The target is a lysine-specific metallo-endopeptidase domain-containing protein from an Acidobacteriota bacterium.

Target sequence: MKINTAAAGHTGPVKNGDAEWLAYDGKLDKQLKMLERAMERLKTVKGWKACNECFSKLPGGRTFDDVFNDDSVWISYCPLKTTYAFTNVVGGKEITICQQAFDWGVWTVGGTLLHEMGHVNGAPADTHAAEGTLLCCGYAKVHDPNIIGVRDGEFPTYA

Starting minibinder sequence: MEEFLKFMEEKLEKLVQKKKGSTDYKVFVDPFDDNTFQVTIRYKNRIIDNKFMTLDELLEIIKQ

Computed backbone of the complex, before any changes:
Amino acid sequence: MKINTAAAGHTGPVKNGDAEWLAYDGKLDKQLKMLERAMERLKTVKGWKACNECFSKLPGGRTFDDVFNDDSVWISYCPLKTTYAFTNVVGGKEITICQQAFDWGVWTVGGTLLHEMGHVNGAPADTHAAEGTLLCCGYAKVHDPNIIGVRDGEFPTYA
Amino acid sequence: MEEFLKFMEEKLEKLVQKKKGSTDYKVFVDPFDDNTFQVTIRYKNRIIDNKFMTLDELLEIIKQ
């Protein structure tokens, strides 16, 4: 997958309702750095049997590794704070990550991107199939208070 | 910054592994803002902990 930077020369989809596919320009340096780290963290999931098997059962039939390595898939920016992300169409190649995901940090951005990769791989928009990939790929949070003190609550990636 | 984050990750990971008695624990430290870091613990293939910590909180933990 490729990040839609200003230098990449990629033209994203036109605005669709509130959804926008903007390039990461110099005003979005914090978001771009956070997305780059989120992709590096997702890269550590490559080769995981459970994640790849879970993805391969989606209608698109590709593994997590195949979708992650698909350089025809683009990741753009959306300024919304009320939604986490959009994919232009189920099975499409245009992901946009919204500011709401960035407000929760690298692992929320990563989990949000993982969910949208499910839609790129054919997961229907109104089912939990894409959300199910968070569990298979190890992005579902499990609290263990005996390791390091934590804030209680749900994992902030509400796919 | 990357060298510092790597050092913090390694120190916290060793601490968690020693405390839990297993090398299956992995720790990630990611910047969030100027003084706040996201600390994530993964056990095998599952996130088991995720919290925000200040630089001072991180430094205090690694002293122990």

No experiment stands behind the structures or the binding outcomes here; both are computed predictions.

## Trial 1

With Q38E + R46Q in the binder, predicted binding is much stronger than for the starting design. On the second strand, E38 keeps the hydrogen bonds that Q38 makes to the backbone of target V106 and W107, and its packing extends from W107 to G105 and V106. These residues mark the start of a target helix, where exposed backbone NH groups generally suit a carboxylate. On the third strand, R46 only grazes the target, whereas Q46 hydrogen-bonds to the backbone of target L135 and rests on G138. Binder R42 also gains packing against target W107. Either edit could drive the gain, and both enter the baseline.

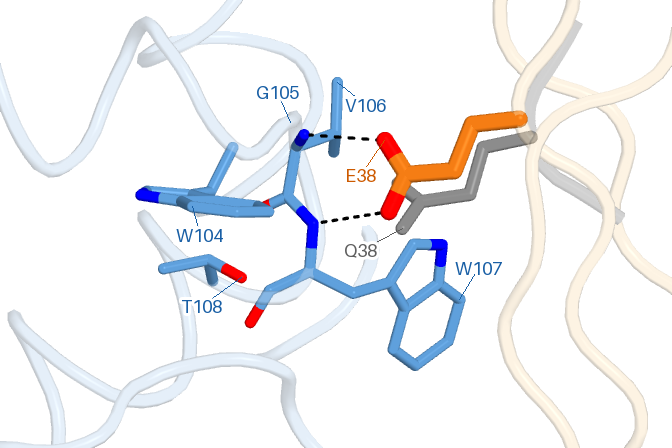
Q38E beside target G105, V106 and W107, with the old side chain gray, the new one orange and target residues blue. These views use one predicted model apiece and draw its polar contacts as dashes; the description keeps to bonds found in a majority of the models.

## Trial 2

E2L + F32M gives weaker predicted binding than the baseline. Leucine cannot make the salt bridge from E2, on the binder's first helix, to target R37, and it finds no other steady contact. On the first strand, M32 keeps the backbone hydrogen bond to target K30 and the packing on M34 and G105, but loses the phenyl ring's contact with D103. Either loss could matter, and neither edit is kept.

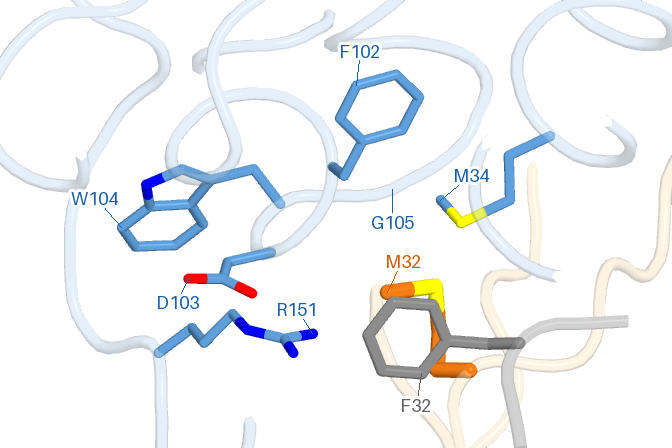
F32M near target M34, D103 and G105.

## Trial 3

V29A + E38A makes a far poorer predicted binder. The complex cannot be modelled with confidence, so only the old contacts offer clues. Binder V29 bonds to target R37 through its backbone, which alanine could also do, but A38 has no way to replace the glutamate's hydrogen bonds. That makes E38A the likelier cause, although V29A might also loosen the binder's fold.

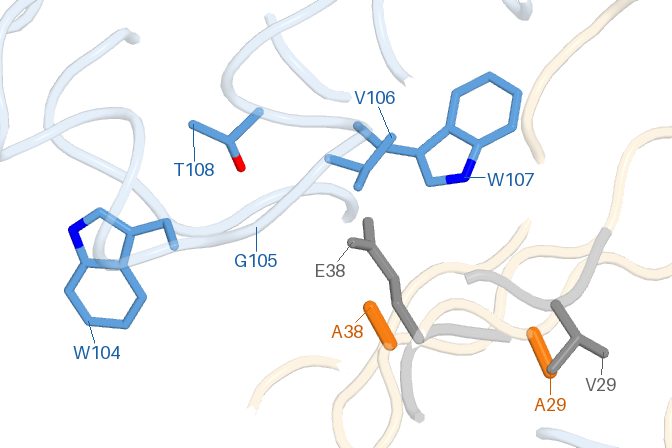
E38A and V29A, shown with target G105, V106 and W107.

## Trial 4

After E38H + D49R, predicted binding is much weaker. Binder H38 merely brushes target W104 through W107, without the hydrogen bonds of E38. Position 49, on the third strand, has no steady target contact as either aspartate or arginine. The visible damage is at 38, where a largely neutral ring seems a poor substitute for a carboxylate.

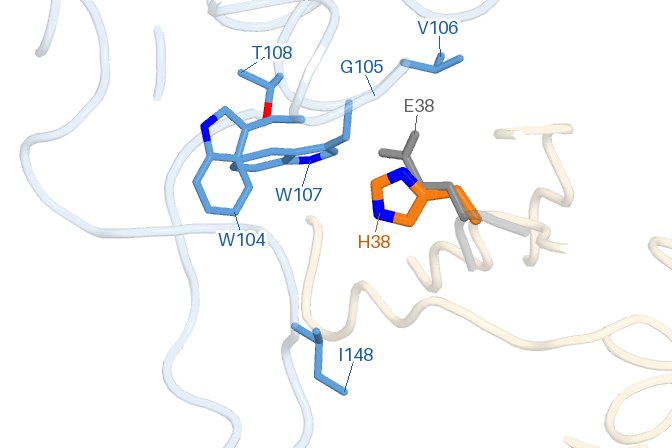
E38H next to target W104, G105, V106 and W107.

## Trial 5

R42W + K51R leaves predicted binding about the same. On the second strand, W42 gives up the arginine's hydrogen bond to target T44, keeps its packing on W48 and W107, and adds G138 and Y139. The extra surface may offset the lost bond. Position 51, on the third strand, trades a faint contact with target Y158 for faint ones with R151 and G153 to F155. The baseline does not change.

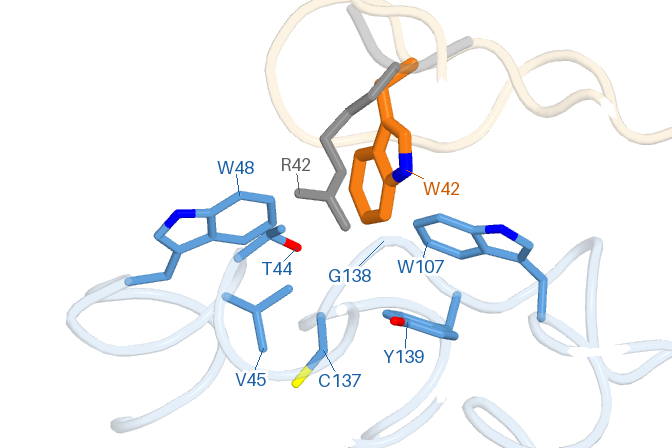
R42W among target T44, W48, W107, G138 and Y139.

## Trial 6

E38M + K51P produces a much poorer predicted binder. M38 still packs against target W107 but no longer hydrogen-bonds to the backbone there, so length alone does not appear to be enough. P51 has no steady contact, and proline tends to disrupt a strand. Elsewhere, binder F32 comes off target M34 and binder R42 comes off target W107.

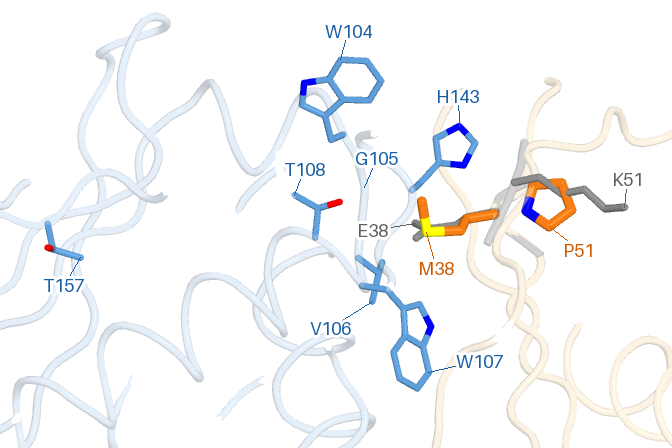
E38M and K51P, with target V106, W107, H143 and T157.

## Trial 7

For E9M + E38Q, predicted binding is far weaker. Binder E9, on the first helix, forms a salt bridge with target R41, which methionine hardly touches. Q38 keeps the hydrogen bonds to the backbone of target V106 and W107 and adds one to W104, though it stops packing on V106. Each edit removes a negative charge, and both the broken salt bridge and the switch to neutral hydrogen bonds may contribute.

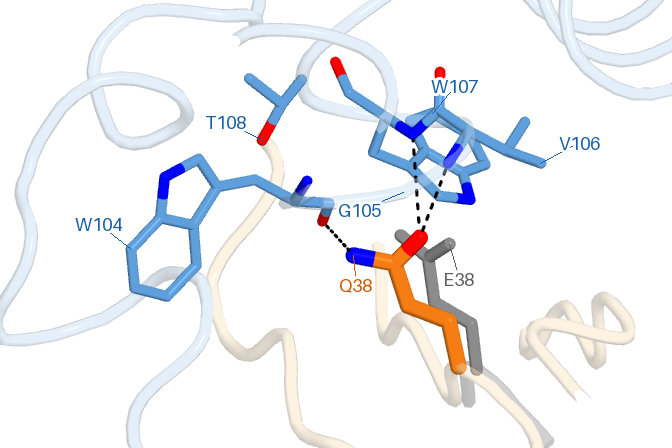
E38Q against target W104, G105, V106 and W107.

## Trial 8

With L5Q + K51T, the design is a far poorer predicted binder. On the first helix, Q5 turns a slight contact with target R37 into a hydrogen bond, but the salt bridge from binder E2 to that same arginine disappears. Binder F32 also loses target M34. T51 only skims target F155, much as K51 skims Y158. The new bond may displace a more useful one, though these shifts do not clearly explain so large a drop.

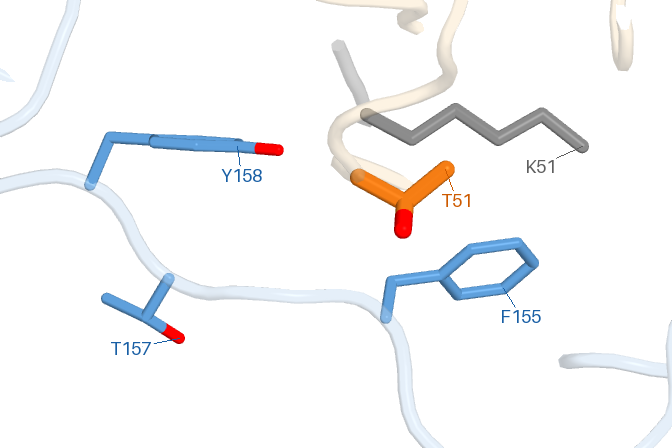
K51T near target F155, T157 and Y158.

## Trial 9

P31W + T40W makes predicted binding much weaker. On the first strand, P31 rests against target R37, while W31 has no steady partner. On the second, T40 both hydrogen-bonds to and packs on target W107, whereas W40 lies against R41. Binder F28, D30 and E38 each lose a contact with that tryptophan too, which suggests that the added bulk disturbs the whole cluster around it.

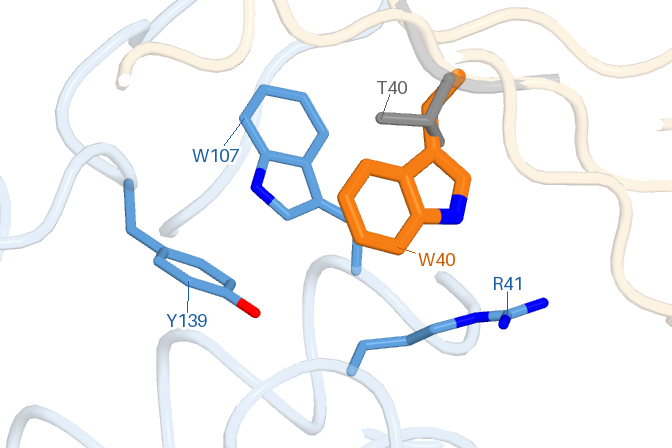
T40W with target R41, W107 and Y139.

## Trial 10

K20R + D49L makes predicted binding stronger. Neither binder K20 nor D49 has a steady target contact in the baseline. R20 only just reaches target P156 and Y158, but L49 packs against G153 and F155 in the loop near the target's C-terminus. Leucine offers that phenylalanine a nonpolar surface that a charged side chain lacks, so D49L is the more plausible contributor, although it is not tested alone. Both edits are carried into the baseline.

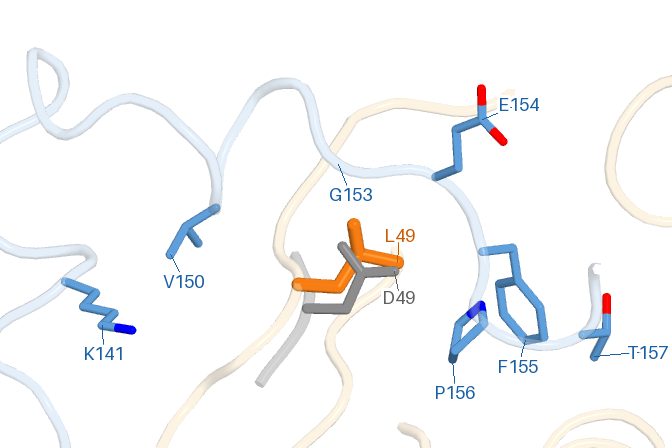
D49L beside target G153, E154, F155 and P156.

## Trial 11

L5K + N45V is a much poorer predicted binder than the new baseline, with no reliable placement on the target. Binder L5 lies close to target R37, so lysine may bring repulsion. N45 packs on target W48 from the loop between the second and third strands, and valine may fit that turn less well than asparagine. Both explanations are tentative.

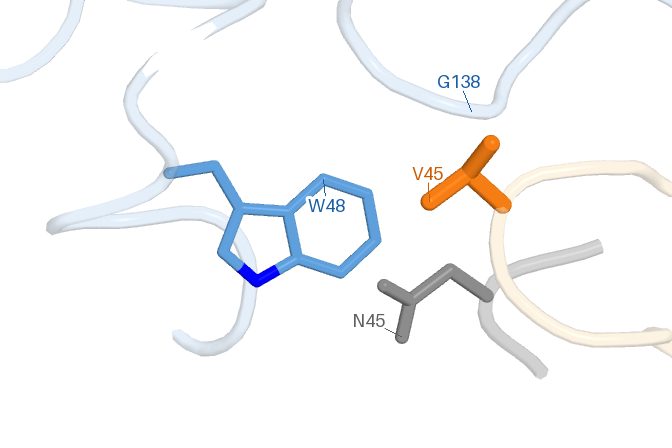
N45V near target W48 and G138.

## Trial 12

With T40Y + Q46T, predicted binding is far weaker, and the bound arrangement is too uncertain to read. In the baseline, binder T40 hydrogen-bonds to target W107 and binder Q46 to the backbone of target L135. Tyrosine is the second large aromatic to fare badly at 40, which hints at limited room, while threonine at 46 may be too short to reach its partner.

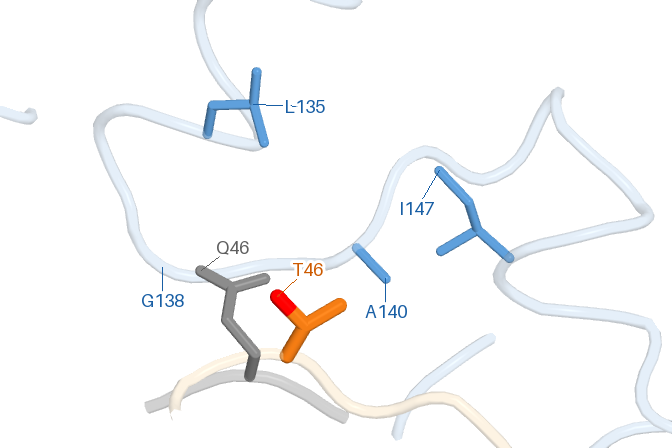
Q46T with target L135, G138 and A140.

## Trial 13

P31L + E38Q yields a far poorer predicted binder, again without a trustworthy complex. The edits replace the rigid proline that rests on target R37 and neutralize the carboxylate facing target V106 and W107. Both positions have now changed in other losing pairs, so their shares cannot be separated.

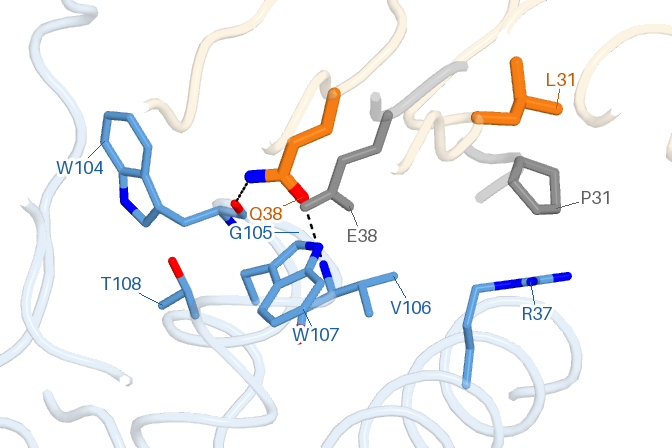
E38Q and P31L, shown with target R37, V106 and W107.

## Trial 14

Under F28Y + E38Q, predicted binding is much weaker. On the first strand, Y28 packs on target R41 and W107 just as F28 does. Q38 keeps its hydrogen bonds but no longer packs on target G105 and V106. Binder R20 gains a salt bridge to target E154, which is not enough to compensate. With so little visible change at 28, this points toward the value of glutamate at 38, though the added hydroxyl could carry its own cost.

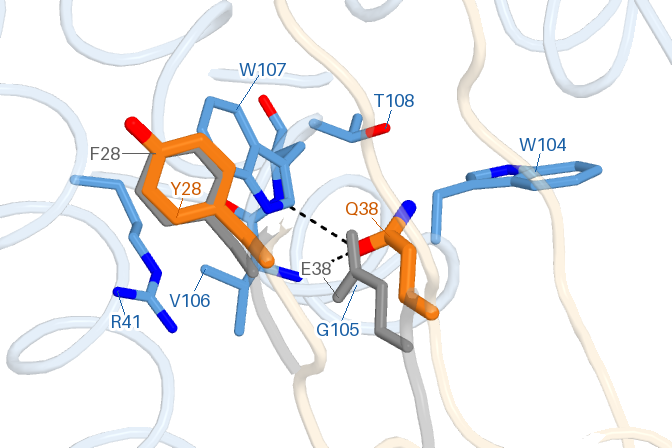
E38Q and F28Y around target R41, V106 and W107.

## Trial 15

E9K + L15M leads to far weaker predicted binding. K9 loses the salt bridge to target R41 and puts a positive charge in place of the arginine's acidic partner. Further along the first helix, M15 gains packing on target T157, where L15 has no steady contact. The charge reversal is the likelier cause, in keeping with the drop that accompanies methionine at 9.

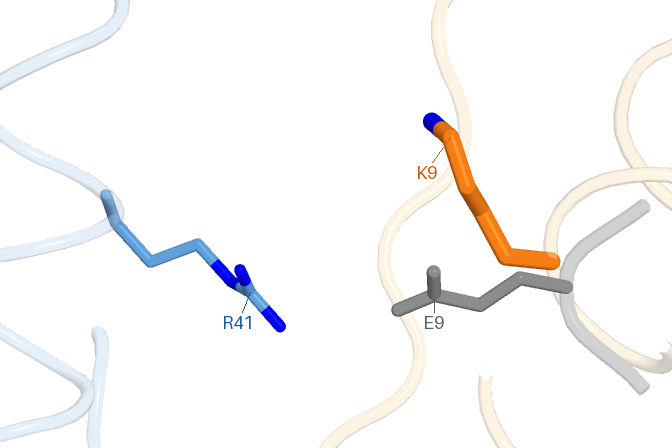
E9K and target R41.

## Trial 16

F28W + D33N is a much poorer predicted binder. W28 stays against target R41 but loses W107, and N33 drops the aspartate's marginal contact with target K30. Two hydrogen bonds also vanish, from binder V29 to target R37 and from binder Q46 to target L135. The larger ring may shift how the binder's sheet sits on the target.

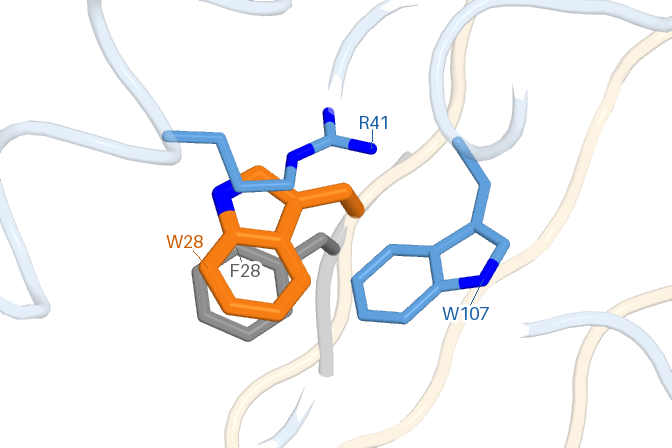
F28W with target R41 and W107.

## Trial 17

After E38F + K51H, predicted binding is far weaker, and no dependable model of the complex emerges. Phenylalanine cannot make the hydrogen bonds of binder E38. In the current baseline, binder K51 hydrogen-bonds to the backbone of target G153, which the shorter histidine may not reach.

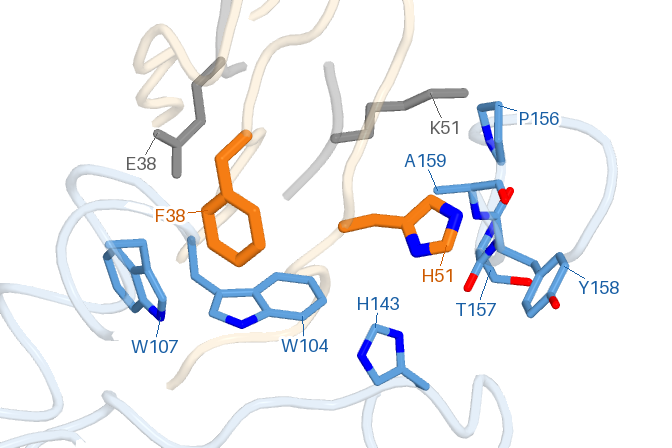
E38F and K51H, with target W104, W107, P156 and Y158.

## Trial 18

E38D + Q46R gives a much poorer predicted binder. D38 keeps the charge and the hydrogen bonds to target V106 and W107, but the shorter side chain packs only on G105. R46 loses the bond to target L135 and makes only glancing contacts. Binder R20 and F52 gain packing on target I147 and G105, respectively, while binder V29 and R42 lose their contacts with target R37 and W48. Charge at 38 may need the glutamate's reach, although the return to arginine at 46 could also explain the drop.

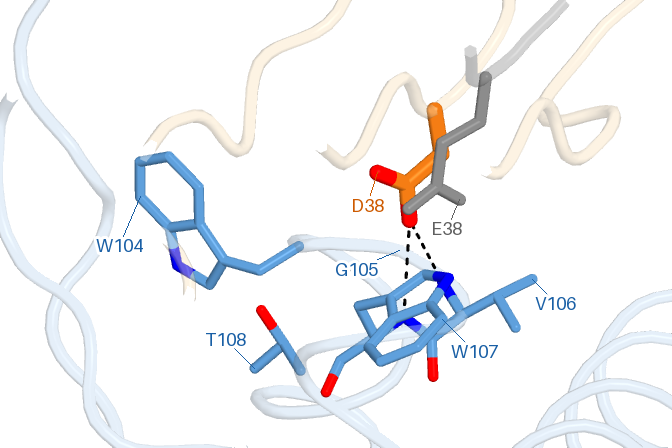
E38D beside target G105, V106 and W107.

## Trial 19

With E2Y + V16P, predicted binding is much weaker. Y2 loses the salt bridge to target R37, as leucine does at this position. P16 loses the valine's packing on target F155 and P156, and proline probably distorts the binder's first helix. A new contact between binder Q46 and target V142 does not make up for these losses.

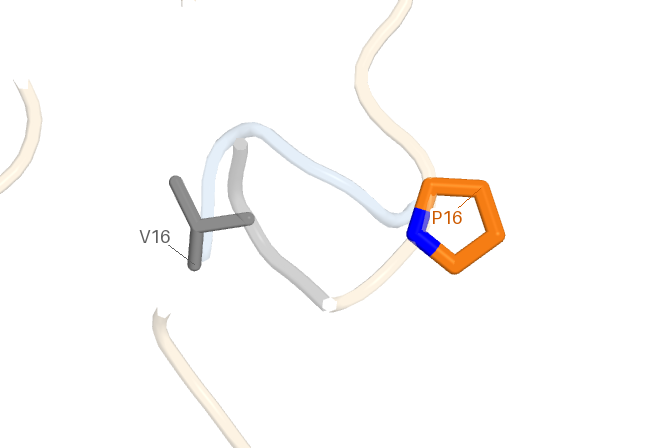
V16P, with the old binder laid onto the new pose and no target residue close enough to be drawn.

## What the predictions favor

The best design is the baseline from trial 10, carrying K20R + Q38E + R46Q + D49L. It is a far better predicted binder than the start, and its interface is modelled with confidence.

Final sequence: MEEFLKFMEEKLEKLVQKKRGSTDYKVFVDPFDDNTFEVTIRYKNQIILNKFMTLDELLEIIKQ

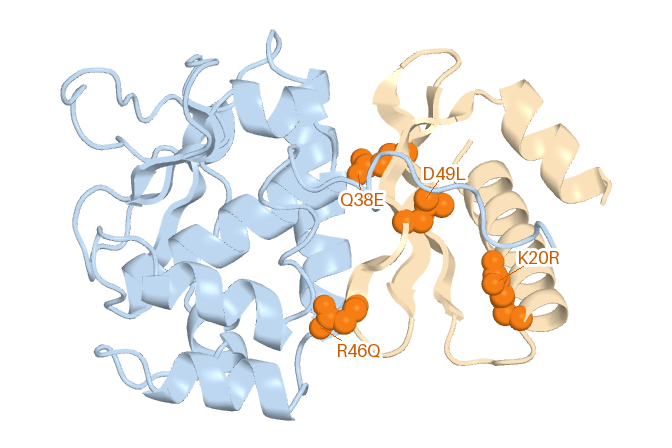
The whole final complex, with the target pale blue, the binder pale orange and the side chains that differ from the start as orange spheres.

Because the edits come in pairs, the preferences at single positions are inferences. The most consistent is glutamate at binder position 38, facing the backbone of target V106 and W107: every pair that replaces it has much weaker predicted binding. Around target W107, the predictions favor a small polar residue at binder 40 and phenylalanine at 28, with no added bulk at either.

Target R37 and R41 call for acidic partners, supplied by binder E2, E9 and D30, with P31 and F32 packing nearby. Target F155 calls for nonpolar side chains, supplied by binder L12, V16, V39, I41, L49 and I61. Binder Q46 adds a hydrogen bond to the backbone of target L135, while position 42, against target W48, appears to accept either arginine or tryptophan.

The predictions argue against neutralizing or reversing the binder's interface acids, placing large aromatics at 31 or 40, and introducing proline into the first helix or third strand. A new peripheral contact does not compensate for disturbing the contacts at target R37, R41 or W107.